Interviewer: What surface does this minibinder cover on its target, a bacterial DUF2750 domain-containing protein?

The target sequence: MKKQNIQNSSYLQRERNFLSTITSEDTFQVIIGNDGSSTLLLWQDEYYMESYLNSCKTPIRLNKVDTVYFLKWMKENHQEMNYAIHPAFGQESPKLSTKELSEKIIEKMESDGDFYDTLRANNLL

The starting binder, 67 residues long: MKIDFKKIRKRLEKEGVPKKTINSMQALLFSLKYNGIEDMDEIERDASMFYKEENAEIFLRIFRETQ

The two are predicted to dock like this:
Amino acid sequence: MKKQNIQNSSYLQRERNFLSTITSEDTFQVIIGNDGSSTLLLWQDEYYMESYLNSCKTPIRLNKVDTVYFLKWMKENHQEMNYAIHPAFGQESPKLSTKELSEKIIEKMESDGDFYDTLRANNLL
Amino acid sequence: MKIDFKKIRKRLEKEGVPKKTINSMQALLFSLKYNGIEDMDEIERDASMFYKEENAEIFLRIFRETQ
């Protein structure tokens, strides 16, 4: 199954899929999990988020946000936050800083071209 | 609901809340603002679930006072 293959892949492949999905016209949003730590858990799809929560059982406050709004929040709150990209139970999940994550999202949106005006209008370039 | 992220952070720092806890509280505030959550029982439950009692009480007091 396509989603199961991504779930079981390396964290670099999961990161690539995350960036592609949250900047996709059809799924332009990020799922954010806050477990009370200074590391936010990020997923591109409810299937992956639910898989993690079913295994982890830790209390987590969930939120789905528009990717541009998330970028704006990160830019205004560039405090030292960490972001775990597509965490999966029993697998390594690299942490990105606010700077690293925002730069990767913006780069992905710029490569598509259709988002250039959106980035300019929100002062993200 | 109106959330002044900078004002709340400064007040949390003045109260001595650890930096990492403040960062998590800022992310919680972001979720509340984006979803328009105004139910104080829900907010109190989240704070109590995620943070040590003393920090949760500080957060909730500051949150109420800035509304």

Designer: Its second and third helices lie across several strands, their neighbouring loops and an aromatic patch on a target helix. All structures here, and all verdicts on binding, are computed rather than measured. Each design is built on and compared with the best so far, the incumbent.

Interviewer: Does the binder swap L28N weaken the interaction?

Designer: Yes, the predicted interaction is far weaker. Leu28 only grazes target Asn34 and Arg61, yet asparagine leaves no reliable bound pose. The leucine may help support the binder's own structure.

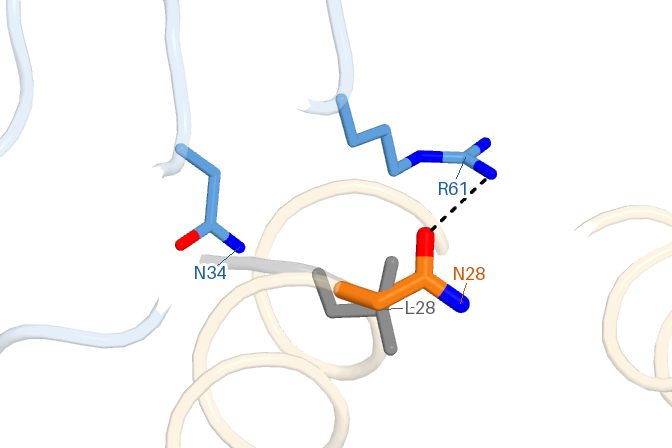
L28N beside target Asn34 and Arg61, with the old side chain gray, the new one orange and target residues blue. The close-ups each come from a single predicted structure, whose polar contacts are dashed; the text goes by what most predictions agree on, which may be fewer bonds.

Interviewer: After R9T, does binding go down?

Designer: No, it is predicted to stay about level. Threonine loses Arg9's contact with target Gln79, but binder Gln26 picks it up, perhaps compensating. The incumbent stays.

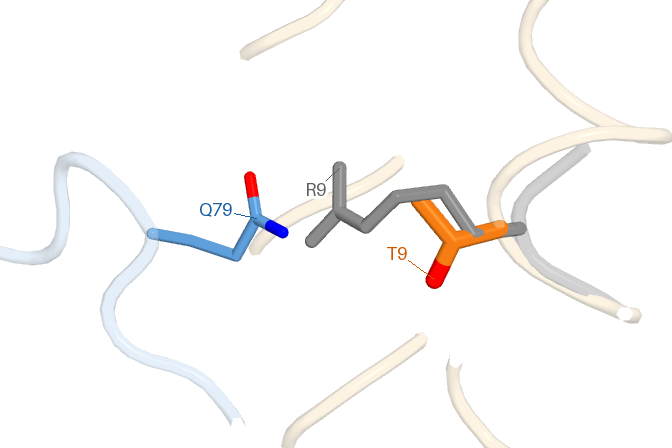
R9T beside target Gln79.

Interviewer: Does E42Y weaken or strengthen binding?

Designer: It weakens predicted binding. Glu42, on the third helix, forms a salt bridge with target Arg61. Neutral tyrosine cannot replace that pairing, which may be why this design's placement is uncertain.

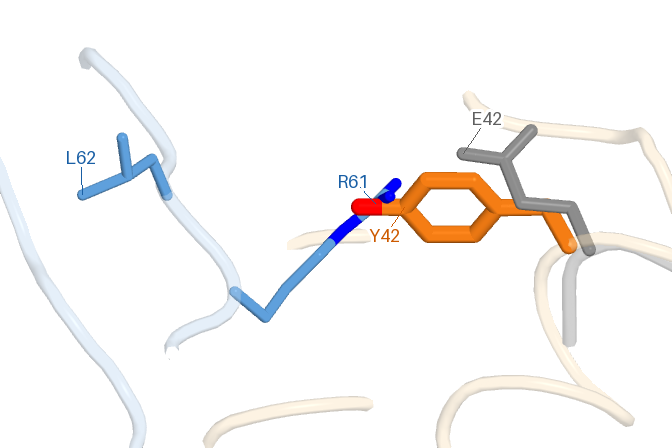
E42Y laid onto the incumbent's pose, with target Arg61 and Leu62.

Interviewer: How would E42A change engagement with the target?

Designer: It greatly weakens modelled engagement, again without a dependable pose. A large and a small replacement both lose, suggesting that glutamate's charge matters in this incumbent.

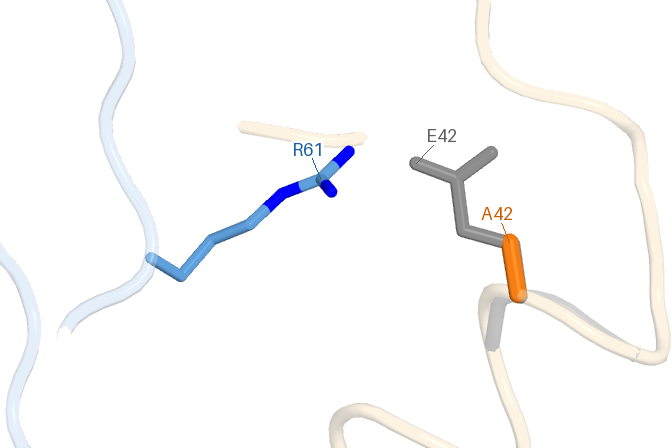
E42A beside target Arg61.

Interviewer: Is S31A better, worse or the same as the incumbent?

Designer: Better, by prediction, so it becomes the incumbent. Ser31, on the second helix, rests against target Asn63, while alanine meets both Asn63 and Arg61. Alanine favors helices and has no hydroxyl needing a partner, and either property could help.

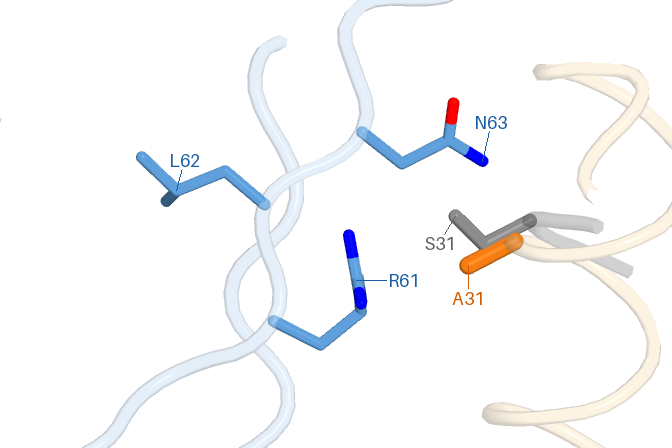
S31A with target Arg61, Leu62 and Asn63.

Interviewer: Does N35E reduce binding?

Designer: No, computed binding increases, and the swap is kept. Asn35 hydrogen-bonds to target Asn63, whereas glutamate leans against it, and binder Ala31 loses that contact. A negative charge may suit a target strand bearing Arg61 and Lys64, although no new salt bridge appears in this design.

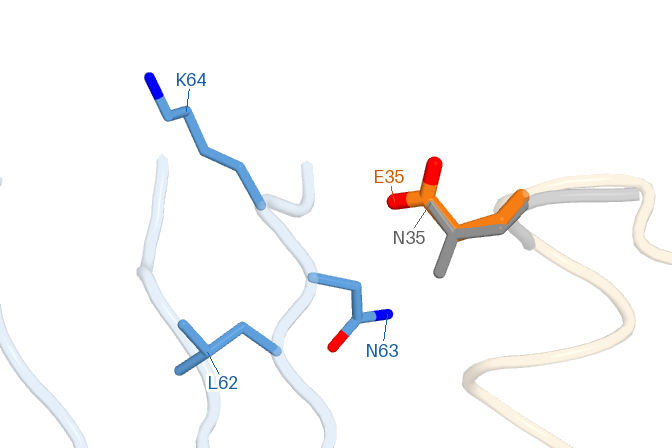
N35E with target Leu62, Asn63 and Lys64.

Interviewer: Does F5W weaken the interaction?

Designer: No, the predicted interaction is essentially unaffected. Phe5, on the first helix, touches target Trp73 and Asn77, while tryptophan finds no lasting partner. Binder Phe30 also loses target Phe70, but binder Gln26 gains a hydrogen bond to target Asn77, possibly offsetting the losses. Phe5 stays.

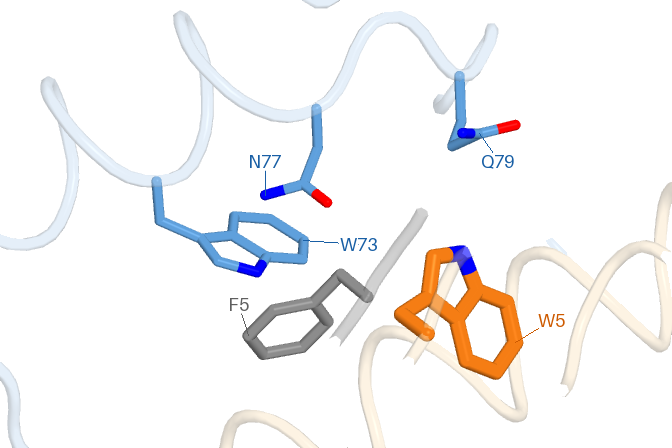
F5W with target Trp73, Asn77 and Gln79.

Interviewer: With N23L, does binding go down?

Designer: No, it is predicted to rise sharply, making this the incumbent. Asn23, on the second helix, hydrogen-bonds to the target's Glu80 backbone and touches Met81. Leucine nestles against target Ser38, Glu80 and Met81. Nonpolar packing beside methionine apparently outweighs the polar contacts lost, including binder Ser24's bonds to the target's Gly36 and Ser37 backbone, and binder Glu42's salt bridge.

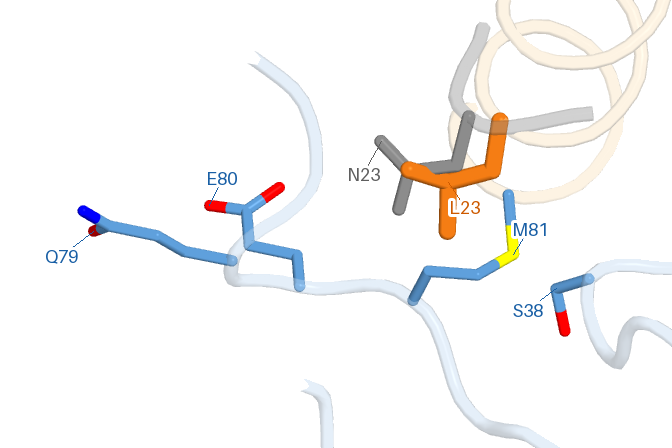
N23L with target Ser38, Gln79, Glu80 and Met81.

Interviewer: Does A27L weaken or strengthen binding?

Designer: It severely weakens predicted binding. Ala27, midway along the second helix, sits against target Leu40, and with leucine no convincing pose emerges. A small side chain probably lets the helix lie close.

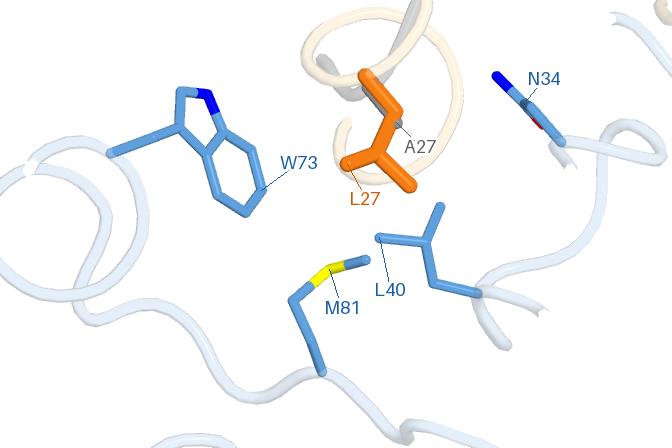
A27L with target Asn34, Leu40, Trp73 and Met81.

Interviewer: How would F30D change engagement?

Designer: It weakens computed engagement. Phe30 lies among target Ile32, Val65, Tyr69 and Trp73. Aspartate hydrogen-bonds to target Trp73 and His78 but gives up the rest of that packing. This hydrophobic patch seems a poor home for a charge.

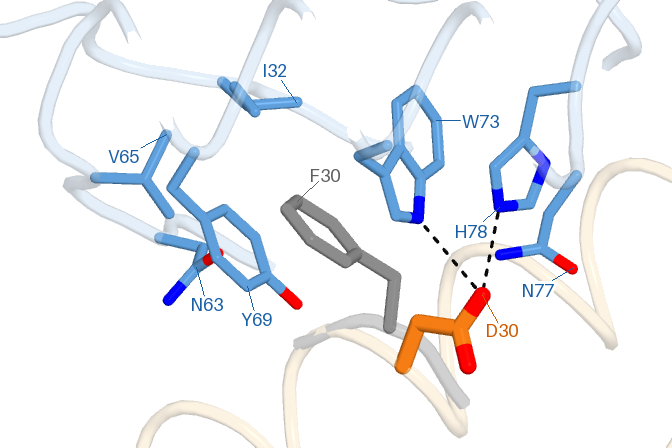
F30D with target residues including Ile32, Val65, Tyr69, Trp73 and His78.

Interviewer: Is S24D better, worse or the same as the incumbent?

Designer: Far worse in the prediction. Ser24 hydrogen-bonds to target Asn34 and fits against Gly36. Aspartate leaves the binding geometry unresolved, plausibly because it brings bulk and charge so near the target's loop.

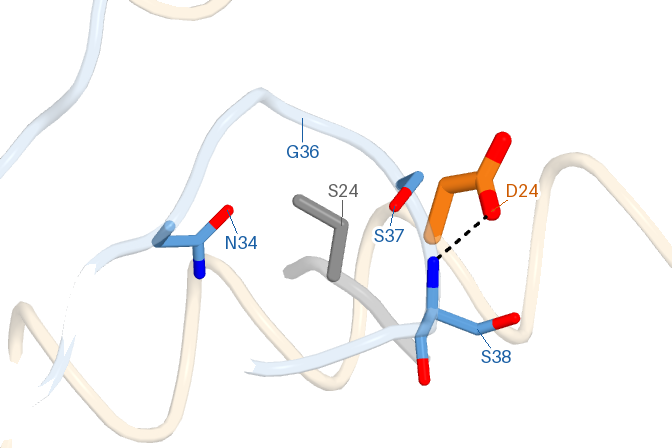
S24D with target Asn34, Gly36, Ser37 and Ser38.

Interviewer: Does Q26L+Y51S reduce binding?

Designer: Yes, it reduces expected binding. Binder position 26 only brushes target Trp73 with either side chain. Tyr51, in a binder loop, skims target Asn34 and Gly36, while serine holds no stable contact. Other contacts shift too, so neither swap can be singled out.

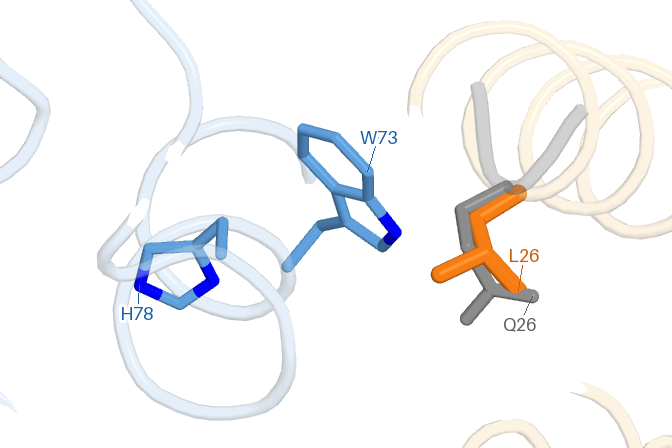
Q26L with target Trp73 and His78.

Interviewer: Does E35Y+I37Q weaken the interaction?

Designer: Yes, the modelled interaction is much weaker. In the current incumbent, Glu35 forms a salt bridge with target Arg61. Tyrosine trades it for a hydrogen bond to the target's Lys64 backbone, while binder loop residue 37 loses its faint touch on Arg61. The missing charge is a plausible cause, but the swaps are not separated.

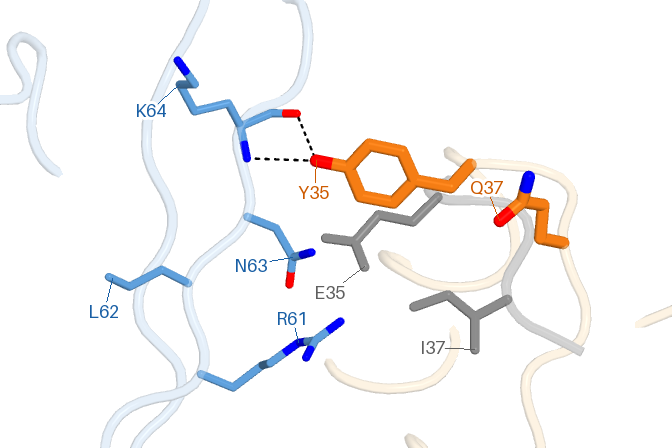
E35Y+I37Q with target Arg61, Leu62, Asn63 and Lys64.

Interviewer: After L28I, does binding drop?

Designer: Yes, predicted binding drops steeply. Leu28 now rests on target Arg61, and isoleucine keeps that contact and adds Asn34, so the contacts don't explain the loss. Since asparagine also fares badly, leucine's particular shape or its preference for helices may matter.

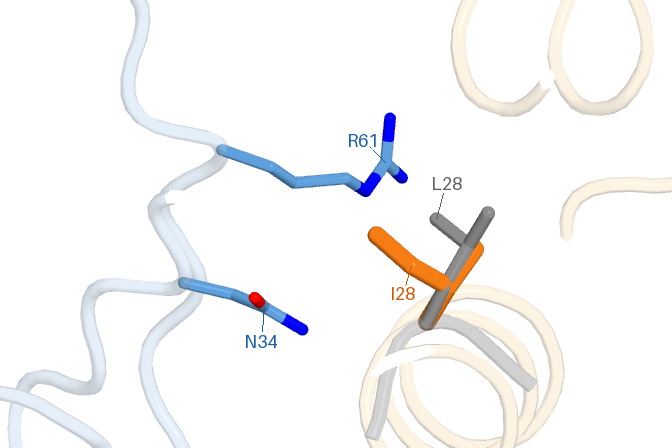
L28I with target Asn34 and Arg61.

Interviewer: Does Y34W weaken or strengthen binding?

Designer: It greatly weakens computed binding. Both rings lie against target Val65 and Tyr69, but binder Tyr34 hydrogen-bonds to the backbone of target Asp66, and tryptophan to that of Lys64. The site seems to prefer tyrosine's narrower ring and the reach of its hydroxyl.

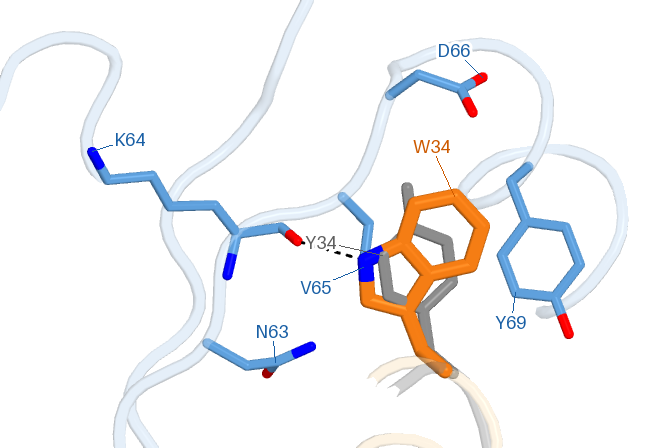
Y34W with target Asn63, Lys64, Val65, Asp66 and Tyr69.

Interviewer: How would F30L+F50L change engagement?

Designer: It strengthens predicted engagement, and both swaps join the incumbent. Leu30 keeps target Tyr69 and Trp73 but lets go of Ile32 and Val65. On the third helix, Leu50 keeps target Asp35 and Arg61 while exchanging Pro59 and Ile60 for Asn34 and Gly36. Binder Tyr34 also adds a hydrogen bond to target Asp66. Smaller hydrophobic side chains may let the helices settle better, though the credit belongs to the pair.

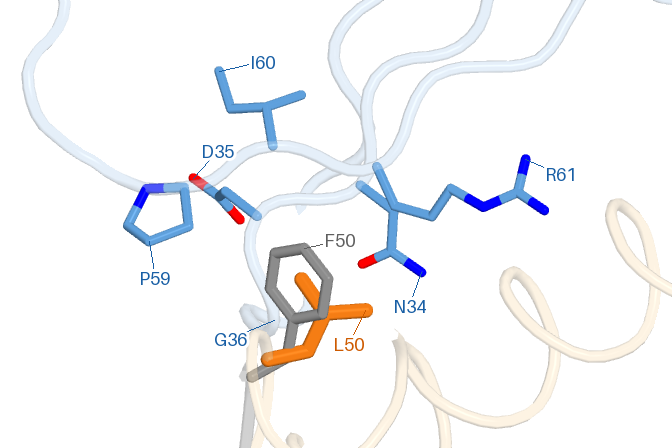
F50L with target Asn34, Asp35, Gly36, Pro59, Ile60 and Arg61.

Interviewer: Is K19Y+A27W better, worse or the same as the incumbent?

Designer: Worse, as modelled. Lys19's salt bridge with target Glu80 gives way to a hydrogen bond and packing. Trp27 reaches beyond alanine's target partners, Leu40 and Trp73, to Ile32, Asn34 and Phe70, but binder Phe5, Leu30 and Tyr34 each lose some packing. Crowding, the lost charge or both could be responsible.

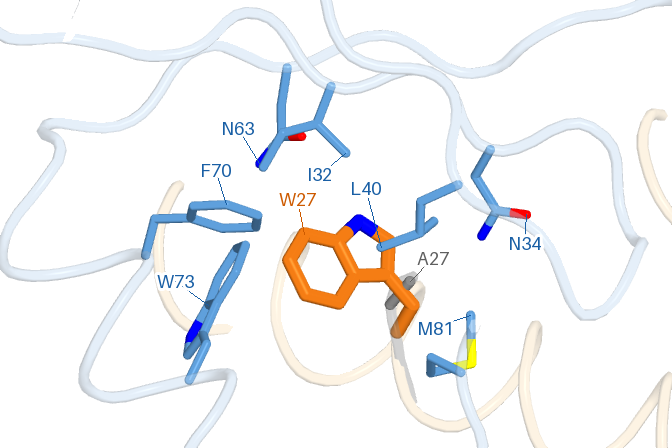
A27W with target residues including Ile32, Asn34, Leu40, Phe70 and Trp73.

Interviewer: Which design comes out best overall?

Designer: The one carrying N23L+F30L+S31A+N35E+F50L. It is predicted to bind far better than the start, with a confidently modelled interface.

Its sequence: MKIDFKKIRKRLEKEGVPKKTILSMQALLLALKYEGIEDMDEIERDASMLYKEENAEIFLRIFRETQ

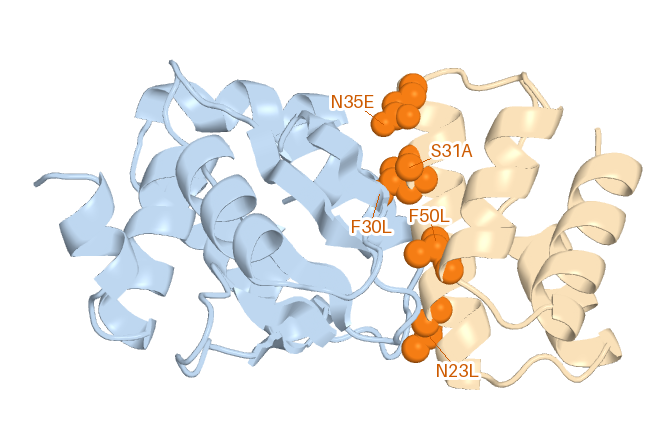
The final complex, with the target pale blue, the binder pale orange and side chains that differ from the start as orange spheres.

Interviewer: What does this target want from a binder?

Designer: The predictions favor a closely fitting second helix with modestly sized nonpolar side chains: Leu23 against target Met81, Leu30 against target Tyr69 and Trp73, and leucine specifically at 28. Between them, small residues do best, with Ser24 bonding to target Asn34, Ala27 by target Leu40 and Ala31 by target Asn63. Binder Tyr34 combines ring packing with hydrogen bonding to target Asp66, and the third helix's Leu50 covers the target's Asp35 and Gly36 loop.

Around that core, they favor complementary charges: binder Glu35 and Asp46 paired with target Arg61, binder Glu42 retained, and probably binder Lys19 facing target Glu80. They argue against aspartate at binder positions 24 or 30, bulk at 27 and tryptophan at 34, and against assuming that a side chain touching more of the target will bind it better.